# Designing a minibinder against the ATP synthase epsilon chain

The target is the epsilon chain of ATP synthase from Actinomyces, part of the enzyme's central stalk. The site is a largely hydrophobic face of beta strands and adjoining loops, with acidic residues at its edges.

Target sequence: MALRIEVVSPAGHVWDGQASQVRVPLIDGEMGILPGRQSLLALVGDGRLHVEALDGRMVTIGVKGGFCSVDQDVITIAADEARREAPGGAHQGAEG

Starting binder, 78 residues: DDDDDDEELEELIAIVVRPIFKIAKKFLPKKDGDDDDYEELEEKIQKLIKEAMEAKDNPEEAWKYLMELMRELVKALQ

Predicted complex (target, then binder):
Amino acid sequence: MALRIEVVSPAGHVWDGQASQVRVPLIDGEMGILPGRQSLLALVGDGRLHVEALDGRMVTIGVKGGFCSVDQDVITIAADEARREAPGGAHQGAEG
Amino acid sequence: DDDDDDEELEELIAIVVRPIFKIAKKFLPKKDGDDDDYEELEEKIQKLIKEAMEAKDNPEEAWKYLMELMRELVKALQ
């Protein structure tokens, strides 16, 4: 079972992919989304969108203001600012 | 010319609006065959998208306009 995620901002597409779990920073708290979630619309606050990709890797996208829609396992995040964050030293990216 | 920013903006607008409209239809249960209510909501949303596109000279202003409208729609559906 998988979620499909589309993250967009004024800069364009930020991240598209499939995930097993997504955690979204709403204006009133963080919400976790799993496959089979009932349809919803919610307002996105400032924070970090956490995407657990199907291969088990975690993708972190910083977001500021916007909204989130979930329907039929498709998540759309539209944010005023969205930027994929570099892995914070947990990966081999710091020194090649 | 075909790679201009306008195509990306139109694509972003569609990505934002379609999921909201799709969910909004589910909040409007069919009442006594009131299909016109669904069409009216869709037309209003499409008009707002078109106005956002026509009012812009740059993507940031079009985005702000669109996001403000969509944010209000999400609040109304909650």
């Amino acid at each position: 079972m998988a979620l499909r995620i589309e993250v967009v901002s004024p800069a364009g597409h930020v991240w598209d992919g499939q995930a097993s779990q997504v955690r979204v920073p709403l204006i009133d708290g963080e919400m976790g989304i799993l496959p089979g979630r009932q349809s919803l619309l919610a307002l996105v606050g400032d924070g970090r969108l956490h995407v657990e990709a199907l291969d088990g890797r975690m993708v972190t996208i910083g977001v500021k203001g916007g909204f989130c829609s979930v329907d039929q396992d498709v998540i759309t995040i539209a944010a005023d600012e969205a930027r994929r964050e570099a892995p914070g030293g947990a990966h081999q990216g710091a020194e090649g | 010319d075909d790679d201009d920013d306008d195509e990306e903006l139109e694509e972003l607008i569609a990505i934002v609006v379609r999921p909201i409209f799709k969910i909004a239809k589910k909040f409007l249960p069919k009442k006594d065959g009131d299909d016109d209510d669904y069409e009216e909501l869709e037309e209003k949303i499409q008009k707002l998208i078109k106005e956002a596109m026509e009012a812009k000279d740059n993507p940031e202003e079009a985005w702000k306009y669109l996001m403000e409208l969509m944010r209000e729609l999400v609040k109304a559906l909650q």

The binder starts with helices 1 and 3 against target V8, L41, L43, F67 and A78, and with salt bridges to target D71 and D80. All structures here are computed, so every effect on binding is a prediction rather than a measurement. Each step mutates the baseline, the best design so far, and mutations always refer to the binder.

## Step 1

Problem: What does I20S/K26R/R71M do to the starting design?

Solution: Predicted binding is about unchanged, and the baseline stays. In helix 1, S20 keeps target L41 but loses F67, while R26 preserves the hydrogen bond to target S39 and the salt bridge to D71. In helix 3, M71 trades a salt bridge with target D80 for packing on F67, and binder M67 loses target G66 and A78. These changes may offset one another.

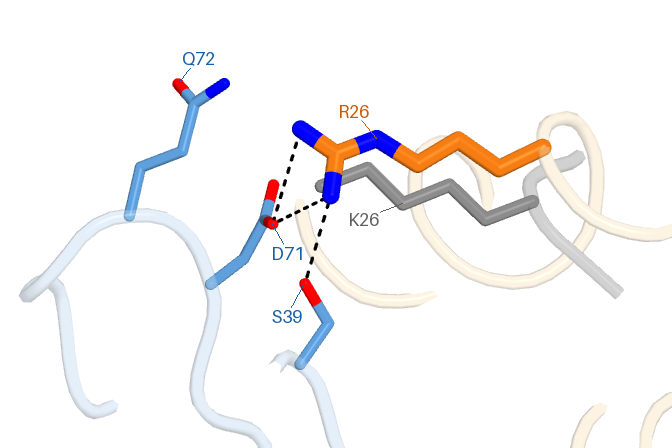
K26R, with the old side chain gray, the new one orange, and target S39, D71 and Q72 blue. Each close-up shows one of several predicted models, with close polar atoms joined by dashes; only those that persist from model to model count as bonds in the text.

## Step 2

Problem: How does V16M/I23K/M70F/Q78E fare?

Solution: It gives a predicted loss and is dropped. In the baseline, V16 and M70 lie against target F67, I23 covers target S39, L41, S69 and D71, and Q78 hydrogen-bonds to the backbone of target L41. The variant cannot be placed reliably, so crowding around F67 and burial of the lysine's charge are only possibilities.

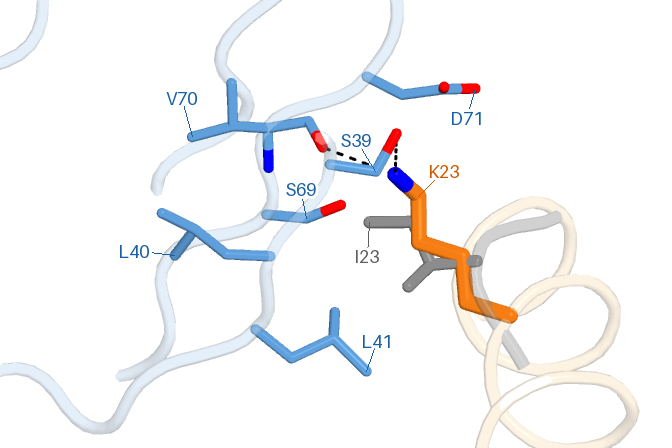
I23K beside target S39, L41, S69 and D71.

## Step 3

Problem: What follows from I20F/W63S/V74I?

Solution: A large predicted loss follows, leaving the baseline in place. W63, in helix 3, normally spans target V8, S9, P10, A78 and A79 and hydrogen-bonds to D80. Serine is too small to cover that surface, making it a likely cause. However, the variant has no dependable binding geometry, and the other two mutations add bulk near target L41.

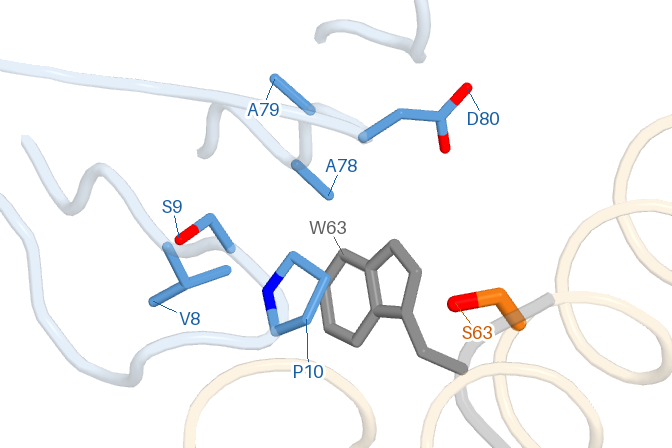
W63S laid onto the earlier design's pose, with target V8, P10, A78 and D80.

## Step 4

Problem: How does W63H/M70V/Q78F compare with the baseline?

Solution: The predicted loss is large, and the set is discarded. Histidine offers a smaller, more polar ring than tryptophan, valine has less reach toward target F67, and phenylalanine cannot reproduce glutamine's hydrogen bond to target L41. Any of these could matter, since the modelled complex is too uncertain to show new contacts.

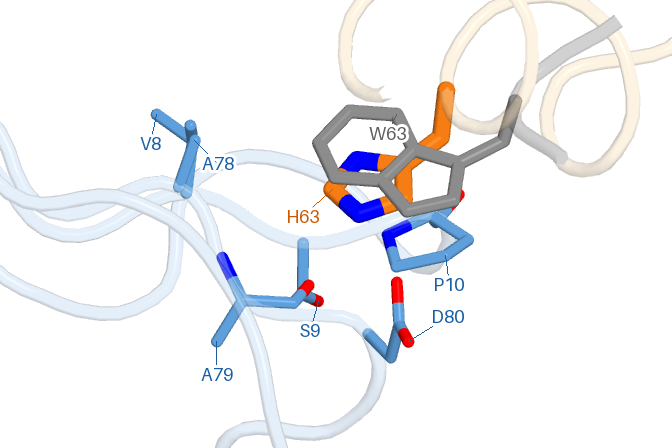
W63H among target V8, S9, P10, A78, A79 and D80.

## Step 5

Problem: What is the effect of V16R/I23G/M70Q/R71F?

Solution: The result is a large predicted loss, so the baseline stands. No trustworthy placement emerges, but the old contacts suggest reasons. R16 puts charge where valine met target F67 and A78, G23 removes a packing side chain, Q70 makes a partner of target F67 polar, and F71 cannot form a salt bridge with target D80.

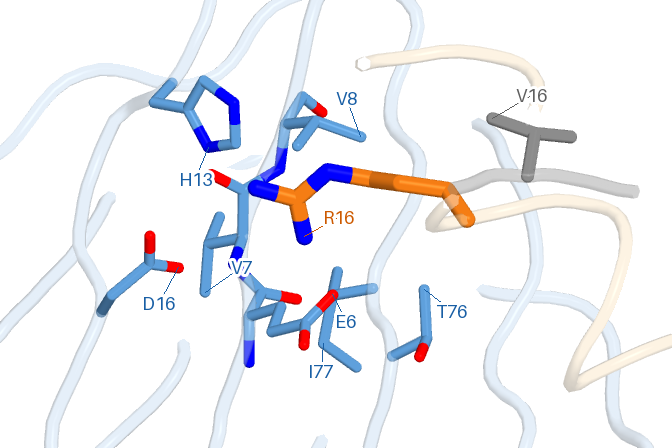
V16R laid onto the earlier design's pose, near target E6, V8, H13 and T76.

## Step 6

Problem: What does K75R change?

Solution: Predicted binding holds level, and K75 stays. Both side chains rest on target L43 from the end of helix 3, probably because each offers a similar hydrocarbon stem beneath its positive charge.

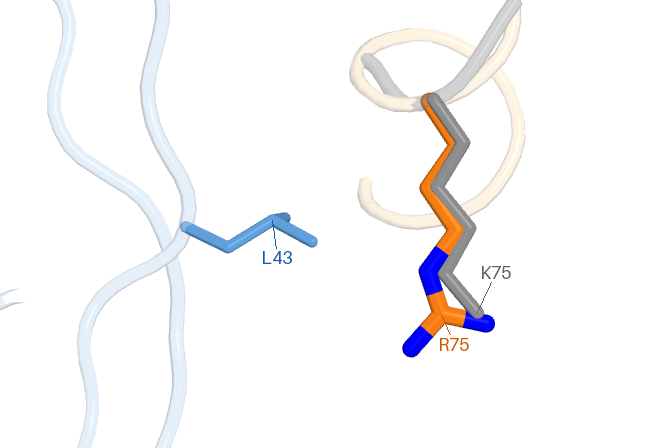
K75R next to target L43.

## Step 7

Problem: How does the design respond to F27L/M70G/R71K/V74I?

Solution: It shows a predicted gain and becomes the baseline. I74 keeps valine's contacts with target L41, A42 and L43 while adding a carbon, and binder L73 picks up target L41 as binder I20 loses it. L27 grazes target S39, where phenylalanine had no lasting contact. G70 gives up most of the packing on target F67, and K71 loses the salt bridge to target D80, only brushing L43.

Better packing around target L41 may outweigh those costs, though no mutation is isolated. Neither M70 nor the R71 salt bridge appears essential.

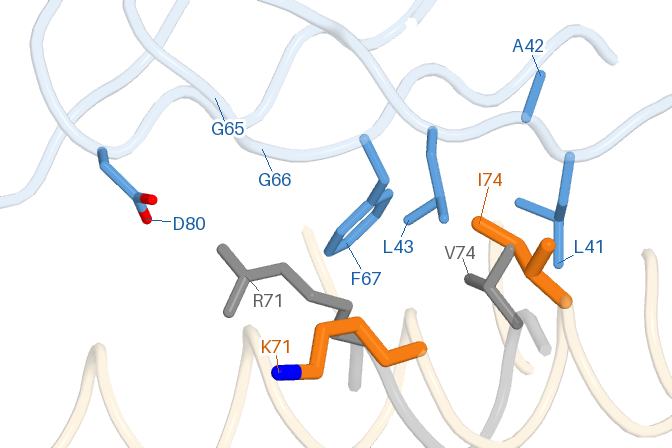
V74I and R71K with target L41, A42, L43, F67 and D80.

## Step 8

Problem: What comes of L9M?

Solution: This mutation brings a predicted gain and is carried forward. L9, in helix 1, has no stable target contact, whereas M9 just reaches target P10. Binder I20 also regains target L41. The longer, flexible methionine may help the helix settle, though so light a contact is an incomplete explanation.

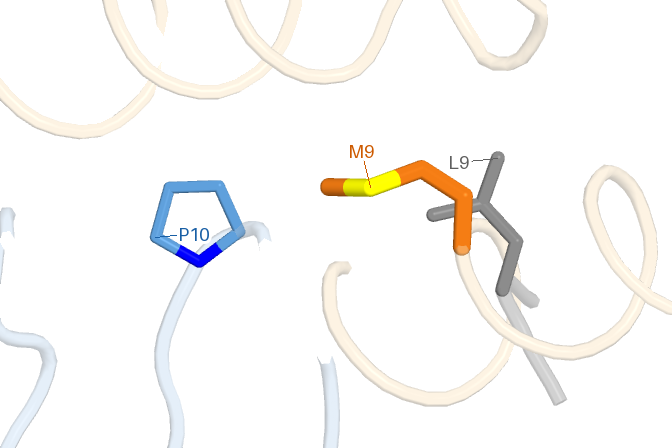
L9M near target P10.

## Step 9

Problem: Where does I15V/L27Y/P59G/L73F leave the design?

Solution: It suffers a predicted loss, and the baseline is retained. Position 15 shifts its packing from target V8 to E6, and G59 loses proline's faint contact with target P10. Y27 only skims target S39, which leucine lies against in this baseline, while F73 keeps target L41. Reduced hydrophobic cover or a more flexible helix 3 could be responsible.

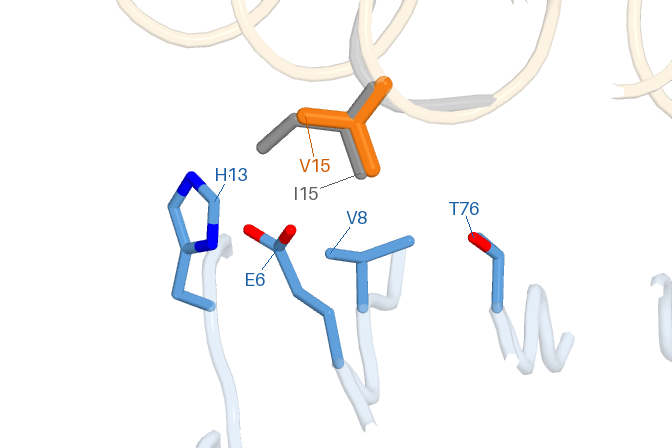
I15V with target E6, V8, H13 and T76.

## Step 10

Problem: What happens with I15D/M67Y/L73V?

Solution: The prediction is roughly a tie, so nothing is adopted. D15 replaces packing on target V8 with a negative charge near E6. Y67 keeps target G66 but exchanges F67 and A78 for L43, and V73 still meets target L41. Elsewhere, binder P59 gains packing on target P10, binder I23 loses L41, and binder W63 loses A79 and its hydrogen bond to D80. The contacts do not readily explain why this is tolerated.

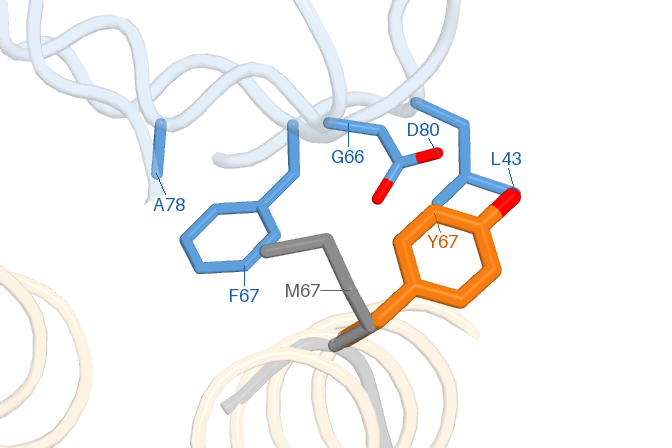
M67Y beside target L43, G66, F67, A78 and D80.

## Step 11

Problem: How does I23L/L66Y/M67L perform?

Solution: A large predicted loss rules out this combination. L23 holds target L41 but loses D71, and L67 keeps target G66 and F67 while moving from A78 to D80. Binder K71 gains packing on target L43, but binder I20 loses L41 and binder W63 loses its hydrogen bond to D80. Y66, like leucine, hardly reaches target F67, yet its bulk might disturb the binder's own packing. This step cannot separate the causes.

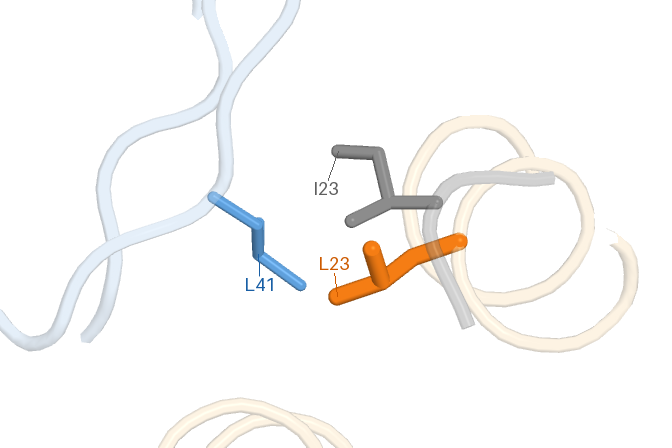
I23L and target L41, with the old binder laid onto the new pose.

## Step 12

Problem: What does D1S/L12I/I20V/I23V do?

Solution: Together they yield a predicted gain, and all four enter the baseline. I12 retains target V8 and G12, V20 retains target L41 and F67, and V23 adds target L40 to L41 and D71. Position 1 has no persistent contact either way. Subtly reshaped hydrophobic side chains may seat helix 1 better, but the credit belongs to the group.

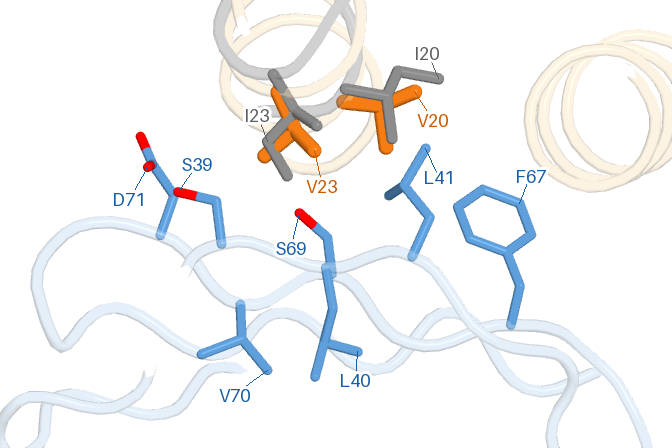
I23V and I20V with target L40, L41, F67 and D71.

## Step 13

Problem: How does K64R affect the design?

Solution: There is no clear predicted change, and K64 remains. Neither residue at this helix 3 position steadily engages the target, and the charge is preserved, which plausibly explains the result.

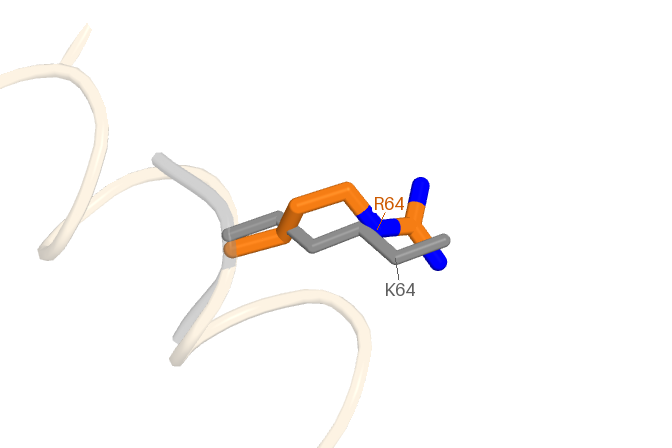
K64R, with no target residue close enough to draw.

## Step 14

Problem: What is the outcome of M67L alone?

Solution: It is about neutral in the prediction, so the baseline keeps methionine. Leucine maintains contact with target F67 and swaps A78 for G66 and D80, apparently an even trade. This suggests that M67L alone does not account for step 11, although the surrounding sequence differs.

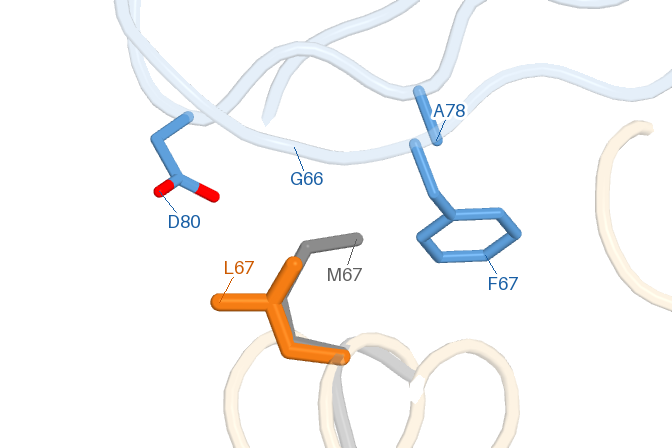
M67L against target G66, F67, A78 and D80.

## Step 15

Problem: What results from E8V/I15A/K22E/W63M?

Solution: The set produces a large predicted loss and is rejected. M63 still covers target V8, S9 and P10, but loses A78, A79 and the hydrogen bond to D80. Binder position 8 loses its hydrogen bond to the backbone of target H13. A15 merely brushes target E6 and T76, where isoleucine covered E6 and V8, and E22 brings a like charge toward target D71. Binder V16 also loses target A78, while binder M67 gains A79.

Every replacement of W63 accompanies a large predicted loss, which implicates it without isolating it.

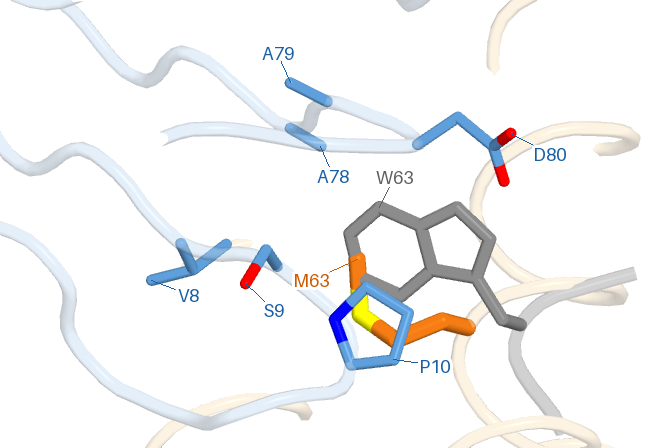
W63M with target V8, S9, P10, A78, A79 and D80.

## Step 16

Problem: How does V23L/G33F/M67L fare?

Solution: A predicted gain makes this the new baseline. L23 keeps target L41 and D71 and exchanges L40 for S69. L67 repeats its shift from step 14, loop residue 33 remains without a steady contact, and binder L77 loses target L41. Since M67L alone is neutral, V23L is a plausible contributor, though F33 could act indirectly.

L23 and L67 also occur together in step 11, so that loss more likely reflects L66Y or the different background.

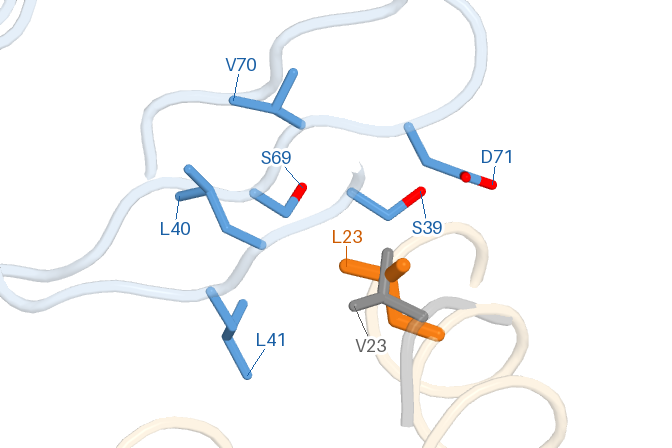
V23L beside target L40, L41, S69 and D71.

## The resulting design

The design from step 16 is the best overall, with a confidently modelled interface and a large predicted gain over the start. It carries D1S/L9M/L12I/I20V/I23L/F27L/G33F/M67L/M70G/R71K/V74I.

Final sequence: SDDDDDEEMEEIIAIVVRPVFKLAKKLLPKKDFDDDDYEELEEKIQKLIKEAMEAKDNPEEAWKYLLELGKELIKALQ

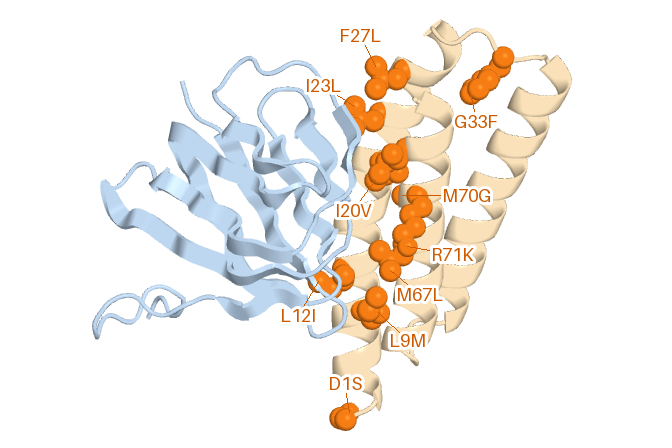
The whole final complex, with the target pale blue, the binder pale orange, and side chains that differ from the start as orange spheres.

## What this target wants from a binder

The predictions favor tryptophan at binder position 63, where it spans target V8 to P10, covers A78 and A79, and hydrogen-bonds to D80. Further along helix 3, they favor leucine or methionine at 67 against target F67, and aliphatic residues at 73 and 74 over target L41 to L43.

On helix 1, the favored face is also aliphatic: I12 and I15 on target V8, V16 and V20 on target F67, P19 on target T76, and L23 on target L41, S69 and D71. Methionine is preferred to leucine at 9. Binder K22 and K26 complement the negative charge of target D71, whereas a salt bridge from binder position 71 seems dispensable, and arginine at 64 or 75 adds no predicted benefit.

The predictions argue against shrinking W63, placing charge at 16 or 23, removing the side chain at 23, or putting tyrosine at 66. Each of these warnings is inferred from mutations made in combination.